Target, a DJ-1 family protein from Eubacteriales (possibly a single domain of it): MRVAVYFGTGYEEIEALSVVDILRRGKVEVTMVGVSGKTVVSSRGISVNMDKTIDEVDHTKVDMIVLPGGVPGINHLEENSMLIEQLRCFKEQHKWIAAICAAPSILGKHGLLKGETATCYPGYENELIGCQYSEEGVVLSNHVVTGKGAGYSISFAFKLLEIIKGEIVAGEVKKGMLIADK

Starting binder, a 73-residue minibinder: SLEEYFAARGMTPESLERFARLNARAFVRLIERLMKRYGLSPSDLSPQQLALYEFAKAKAREERRRRRRRRRQ

Predicted starting complex, target first:
Amino acid sequence: MRVAVYFGTGYEEIEALSVVDILRRGKVEVTMVGVSGKTVVSSRGISVNMDKTIDEVDHTKVDMIVLPGGVPGINHLEENSMLIEQLRCFKEQHKWIAAICAAPSILGKHGLLKGETATCYPGYENELIGCQYSEEGVVLSNHVVTGKGAGYSISFAFKLLEIIKGEIVAGEVKKGMLIADK
Amino acid sequence: SLEEYFAARGMTPESLERFARLNARAFVRLIERLMKRYGLSPSDLSPQQLALYEFAKAKAREERRRRRRRRRQ
Repeated sequence: MRVAVYFGTGYEEIEALSVVDILRRGKVEVTMVGVSGKTVVSSRGISVNMDKTIDEVDHTKVDMIVLPGGVPGINHLEENSMLIEQLRCFKEQHKWIAAICAAPSILGKHGLLKGETATCYPGYENELIGCQYSEEGVVLSNHVVTGKGAGYSISFAFKLLEIIKGEIVAGEVKKGMLIADK
Repeated sequence: SLEEYFAARGMTPESLERFARLNARAFVRLIERLMKRYGLSPSDLSPQQLALYEFAKAKAREERRRRRRRRRQ
């Protein structure tokens, strides 16, 4: 399963990079995709070089789209019409969509959460149009995974790794990272 | 206009061509949504836009046939 993580100027770096790091530890093919160019600056001024710009991605070879939060990061993601049309295609094709923090609001505004259970950063709940809101930190609903915010970034990333590689691989990565859990 | 839409988003002729070639279904959806928004028909597209649109439609139909065959298996 191949994953693409999308970066807009002002993205939340803990949310974005936890997914990239943890999935790559699990030997998942992860592409860092820039919607604001090849080098993208986080909300806290951290510059990261992307693997590709969005127009260079063949989404027929992508199995999961991941949307980190961050403001104005989510604004740059939502304004990218290529990304929005890919999200519609993924939903129709029952491919994986994951979003954390404020980013679930993009899905809600574009009708992609109708009939789903979802979470988001506090204050964005009314933008999750048509969903059953959940207070859980990480929520799996059909082929949609949502996370509440940066403090849930590691849990969110491990949920994605479990989906892609299973509990055994996820457990091995947790051990190697010294995740304190039973 | 479509030209204004693409210019405002920094989309070059080259990036549009890559998008159409690599993501035919999404490109068709984008063009059709924009035509509806601006009240346009295919005859209102520039020569490049029309060529990419027709190319992407043919490719998206092929991709849809491949998915249907896989589901029947």

The site comprised two stretches of the target. One ran from helical I54, D55 and E56 into a loop bearing V57, D58 and H59. The other ran from E79 to Q93 and was mostly helical, presenting S81, M82, E85, Q86, R88, C89 and E92. The surface was thus largely acidic, with a few nonpolar side chains among the charges. The binder met it chiefly with helices 2 and 3 and the loop between them. All structures and binding outcomes described here were computed, and none was measured.

## Trial 1: R33Y

The starting binder was changed by R33Y. In helix 3, R33 had formed a salt bridge with target E85 while lying against the like-charged R88. What followed for predicted binding was impairment, and the starting design remained the current lead.

Y33 kept no steady contact with the target. Binder R18 gained packing on E56, and binder R29 came close to the positive charge of R88. The aromatic ring may have been a poor match for this charged patch.

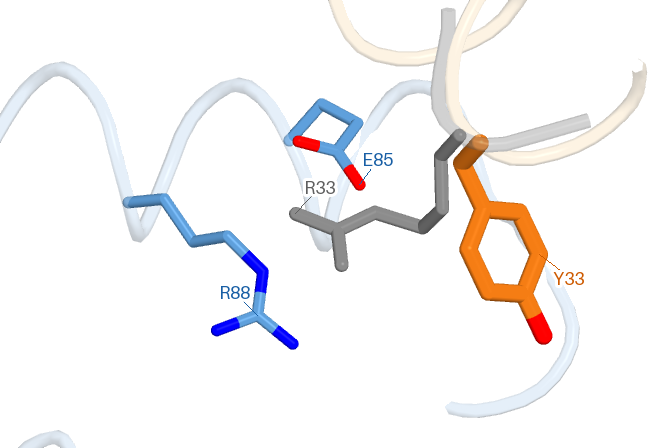
R33Y beside target E85 and R88, with the old side chain in gray, the new one in orange and target residues in blue. The close-ups each come from a single predicted structure, whose polar contacts are dashed; the text follows the consensus of the predictions, so the two can differ.

## Trial 2: L22E

Binder L22, in helix 2, had packed against target E56, V57 and D58. For L22E, predicted binding was far lower, and the substitution was dropped.

The variant could not be placed on the target with confidence. A carboxylate here would probably sacrifice nonpolar contact with V57 while being repelled by the acids on either side.

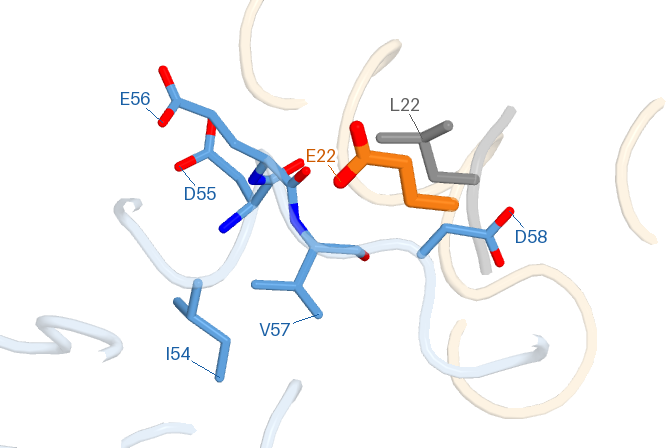
L22E overlaid on the earlier design's pose, with target I54, D55, E56, V57 and D58.

## Trial 3: L30N

L30N replaced a helix 3 leucine that had rested on target S81 and E85. Swapped into the current lead, it severely impaired modelled binding and was not kept.

No reliable binding arrangement emerged. Asparagine is more polar than leucine and less favorable in a helix, so either the packing or the helix itself may have suffered.

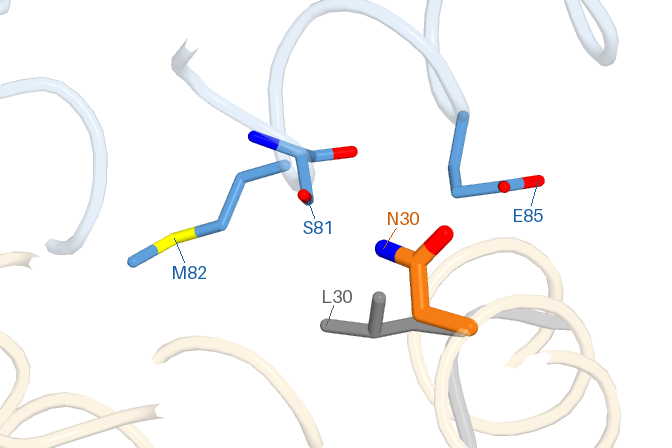
L30N superimposed on the earlier design's pose, near target S81, M82 and E85.

## Trial 4: R33A

R33A cut back the binder arginine that paired with target E85 and lay against R88. With it introduced, predicted affinity held roughly steady, and the current lead stood.

A33 only grazed E85. Binder R29 picked up packing on R88 and R18 on E56, while L30 lost S81. The salt bridge was evidently dispensable here, perhaps because removing it also relieved repulsion from R88. Its loss alone therefore seemed insufficient to explain the tyrosine result.

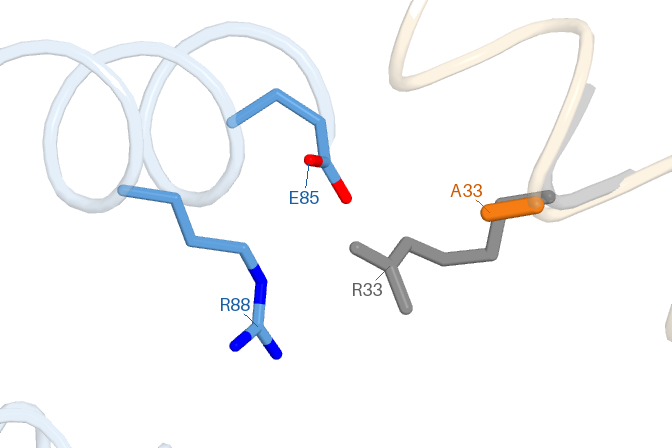
R33A with target E85 and R88.

## Trial 5: R29K

The binder was changed by R29K in helix 3, where arginine had packed on target E85 and C89 and formed a salt bridge with E92. The predicted consequence was no net effect, and arginine was retained.

K29 preserved the salt bridge and the C89 contact but no longer packed on E85, while binder M11 gained contact with S81. A long, positive side chain of either kind appeared adequate.

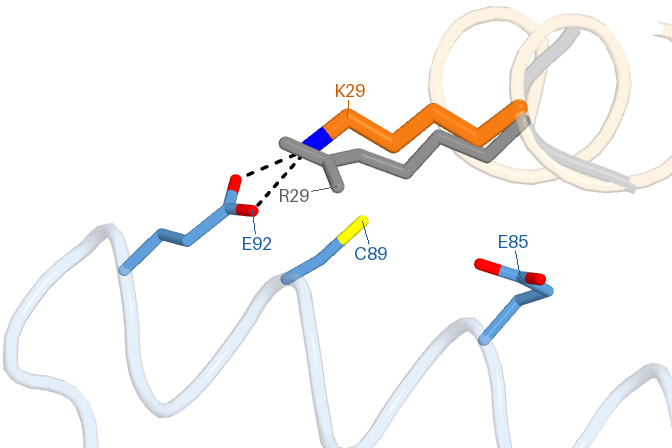
R29K with target E85, C89 and E92.

## Trial 6: L22I and E63N

Binder L22 had lain across target E56, V57 and D58, whereas E63, in helix 4, had only brushed T60. For L22I with E63N, computed binding was much lower, and neither was adopted.

The complex could not be modelled with confidence. Position 22 was the likelier cause, given its fuller contact: isoleucine matches leucine in size but branches nearer the backbone. A contribution from E63N could not be excluded.

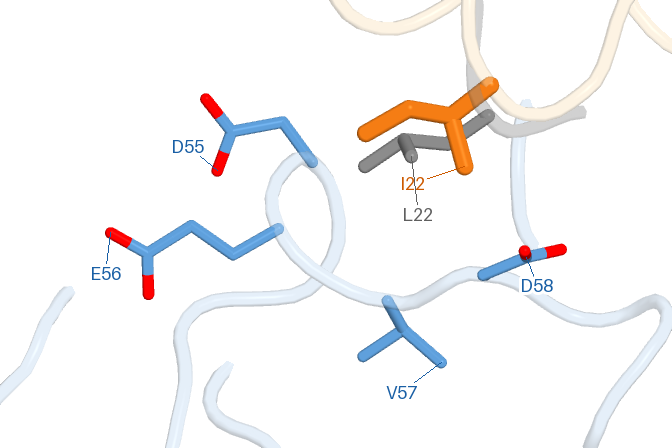
L22I with target D55, E56, V57 and D58.

## Trial 7: R18Y and L22F

R18Y and L22F put two aromatic rings into helix 2. R18 had packed on target D55 and formed a salt bridge with it, and L22 had covered E56 through D58. Swapped into the current lead, the pair sharply impaired predicted binding and was discarded.

The variant had no dependable position on the target. Loss of the charge pair, crowding at position 22, or both could have been responsible.

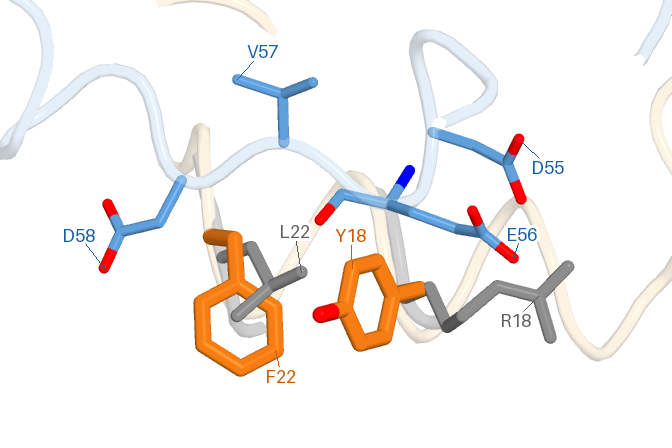
R18Y and L22F laid onto the earlier design's pose, with target D55, E56, V57 and D58.

## Trial 8: M11Q, S15K and R70P

Binder M11, in a loop, had packed on target M82, and S15, in helix 2, on D55. R70, in a loop near the C-terminus, had made no steady contact. With M11Q, S15K and R70P introduced, predicted affinity rose, and this design became the current lead.

Q11 and K15 kept their predecessors' partners, and P70 stayed clear of the target. Binder R18 added packing on E56, and F19 on D55. Lysine may have suited the acidic surroundings, although it formed no salt bridge and no single substitution could be credited.

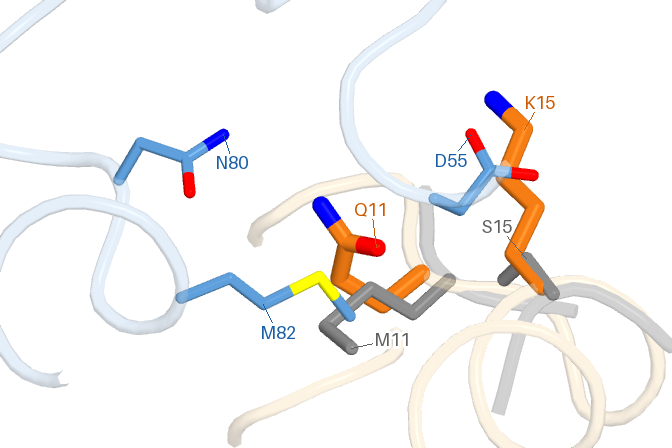
M11Q and S15K with target D55, N80 and M82.

## Trial 9: L30E and R33V

The binder was changed by L30E and R33V, at the leucine touching target S81 and E85 and the arginine touching E85 and R88. A large predicted impairment followed, and both were rejected.

No trustworthy model of the complex resulted. The pair put a negative charge beside E85 while removing a positive one. The earlier asparagine result cast suspicion on position 30, but valine at 33 was not tested alone.

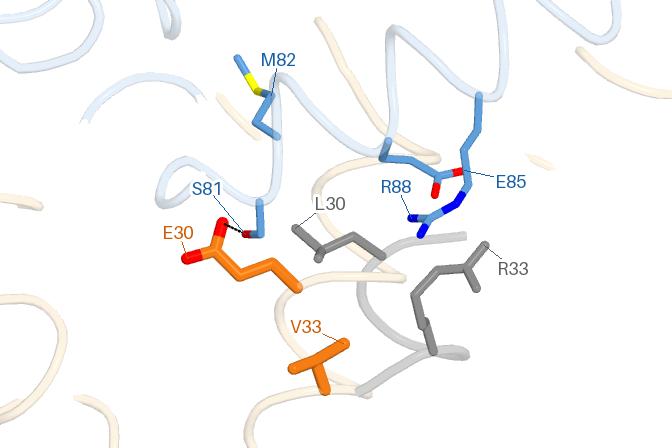
L30E and R33V with target S81, M82, E85 and R88.

## Trial 10: Y5F

In helix 1, binder Y5 had packed on target S81 and hydrogen-bonded to it. For Y5F, predicted binding was essentially steady, and tyrosine stayed.

F5 kept the packing without the hydrogen bond. That bond seemed to be worth little, as is common when water can satisfy the same groups.

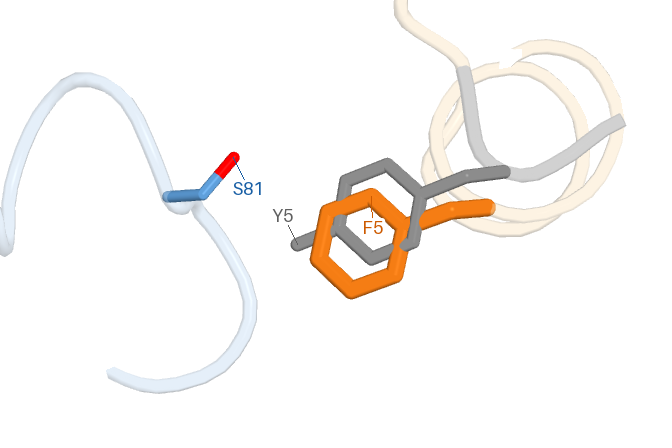
Y5F with target S81.

## Trial 11: L30V

L30V shortened the binder leucine that sat on target S81 and E85. Swapped into the current lead, it boosted predicted binding and was carried forward.

V30 touched M82 as well as S81 and E85. Binder F6 and F27 also gained packing on M82, while Q11 lost it and A26 lost its packing on Q86. A smaller side chain that was still nonpolar, unlike asparagine or glutamate, probably let hydrophobic groups gather around the target methionine.

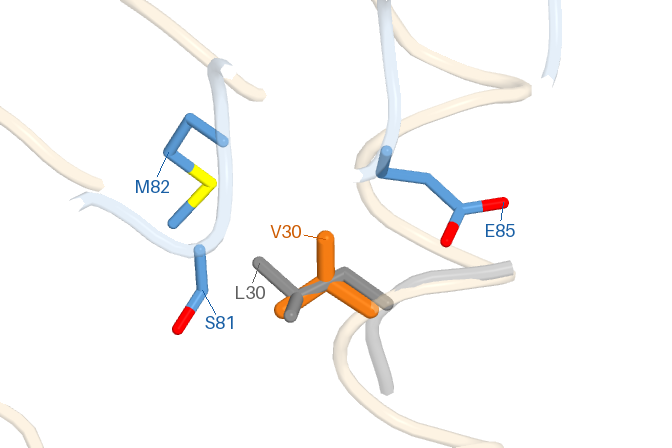
L30V with target S81, M82 and E85.

## Trial 12: A26V

In the current lead, A26 of helix 3 made only glancing contact with target E85, Q86 and C89. With A26V introduced, modelled affinity rose, and the variant became the current lead.

V26 packed on E85 and Q86. Binder F19 gained packing on I54 and R29 on C89, although N23 lost its packing on H59. The two added methyl groups probably filled space that alanine had left open.

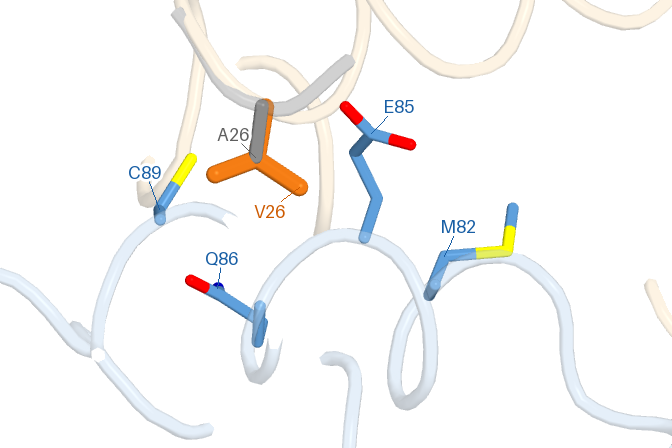
A26V with target M82, E85, Q86 and C89.

## Trial 13: F6L, K15H and R18S

The binder was changed by F6L, K15H and R18S. F6 had packed on target M82 and K15 on D55, while R18 had touched D55 and E56 and formed a salt bridge with the former. The predicted result was severe impairment, and none was kept.

The placement of this variant was uncertain. It gave up two positive charges facing an acidic patch, as well as a ring on M82, and these effects could not be separated.

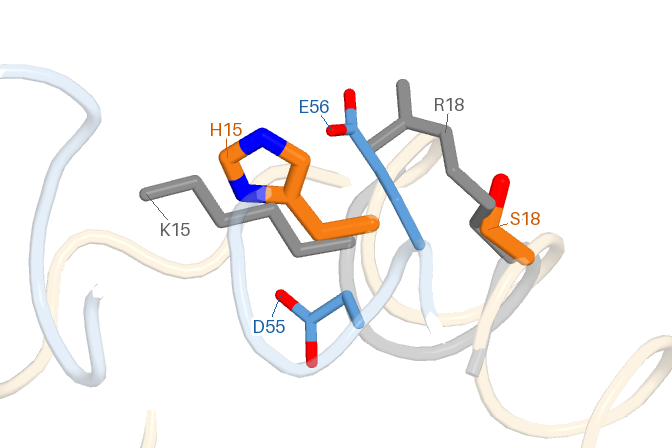
K15H and R18S with target D55 and E56.

## Trial 14: R18I

R18I altered only the binder arginine that paired with target D55 and packed on D55 and E56. For this substitution, expected binding was far lower, and the current lead was unchanged.

I18 scarcely reached D55, and binder F19 lost contact with I54. The arginine's reach and charge both appeared important, consistent with the poor predictions for the combinations containing tyrosine or serine here.

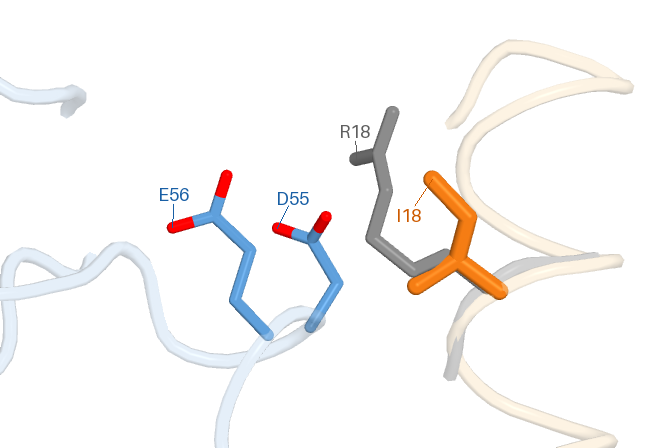
R18I with target D55 and E56.

## Trial 15: K15L

Binder K15 had packed on target D55 without a salt bridge. Swapped into the current lead, K15L did not appreciably alter predicted binding, and lysine was retained.

L15 touched both D55 and M82, while binder F6 lost M82 and R18 lost E56. These shifts may have offset one another. Positive charge seemed optional at position 15, which weakened the electrostatic explanation for trial 8.

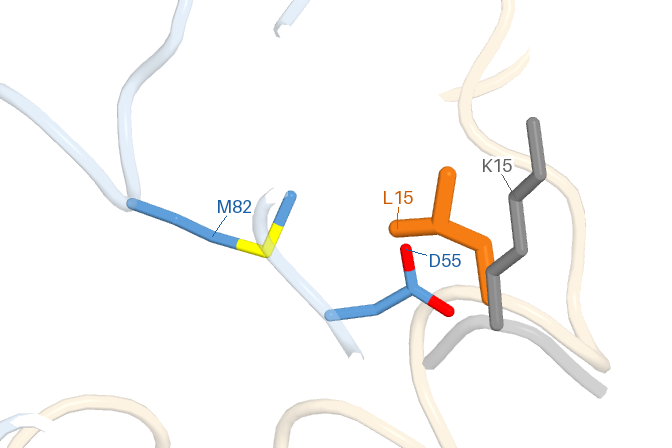
K15L with target D55 and M82.

## Trial 16: R33Q

R33Q put a neutral amide in place of the binder arginine that bridged to target E85 and lay beside R88. With it introduced, predicted affinity fell, and it was set aside.

Q33 hydrogen-bonded to E85, binder R25 gained a salt bridge with E92, and V26 reached C89. These contacts did not explain the decline, or why alanine had been tolerated in an earlier design when glutamine was not in this one.

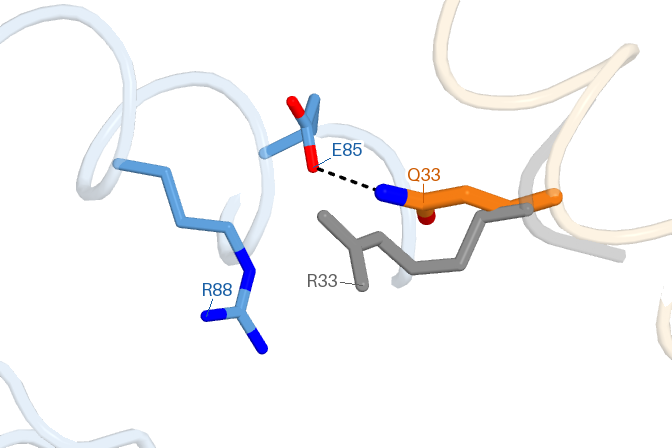
R33Q with target E85 and R88.

## Trial 17: R9E and F19H

The binder was changed by R9E and F19H. R9, in helix 1, had barely reached target E79, and F19, in helix 2, had packed on I54, D55 and M82. What followed was a predicted enhancement, and both were carried forward.

E9 packed on N80 and S81 and hydrogen-bonded to both the backbone and side chain of S81, while H19 kept all of phenylalanine's partners. Binder R25 gained the E92 salt bridge and V26 touched C89, whereas Y5 lost its hydrogen bond to S81 and R18 its packing on E56. The glutamate's new bonds offered a plausible explanation, but neither substitution was tested alone.

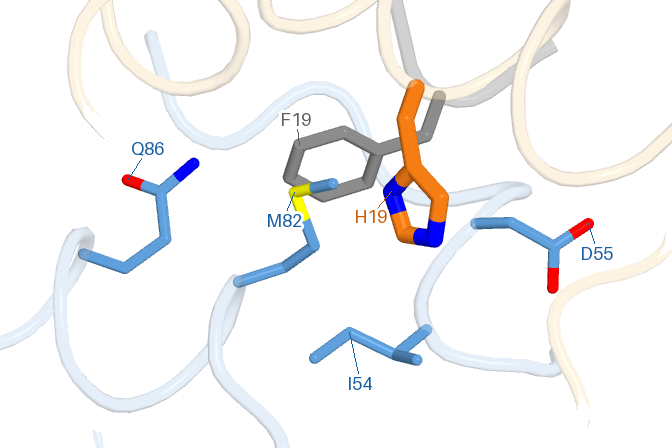
F19H with target I54, D55, M82 and Q86.

## The resulting design

The design from trial 17 was the best overall, combining R9E, M11Q, S15K, F19H, A26V, L30V and R70P. It was predicted to bind far better than the starting binder, with a confidently modelled interface.

Final binder: SLEEYFAAEGQTPEKLERHARLNARVFVRVIERLMKRYGLSPSDLSPQQLALYEFAKAKAREERRRRRRPRRQ

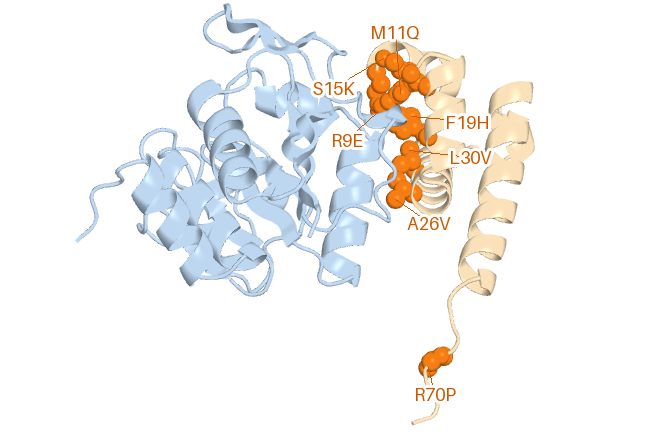
The whole final complex, with the target in pale blue, the binder in pale orange and side chains that differ from the start as orange spheres.

## What the target wants from a binder

Along the target's D55 to H59 stretch, the predictions favored arginine at binder position 18, paired with D55, and leucine at 22, against E56 and V57. Every variant that replaced either fared much worse, though several carried other substitutions. Binder N23 hydrogen-bonded to the backbone of V57 and H59 and to the side chains of H59 and Q86, but was never varied.

Against the target helix bearing M82, the predictions favored compact nonpolar side chains, with valine at both 26 and 30. Rings at 6, 19 and 27 completed the packing around M82. Glutamate at 9, bonded to S81, was favored in combination with histidine at 19.

Binder R25, R29 and R33 supplied positive charge opposite E85 and E92. Lysine served about equally well at 29, as did alanine at 33, leucine at 15 and phenylalanine at 5. The predictions argued against losing the long cation at 18, placing an acid at 22, using polar or acidic residues at 30, and putting tyrosine or glutamine at 33.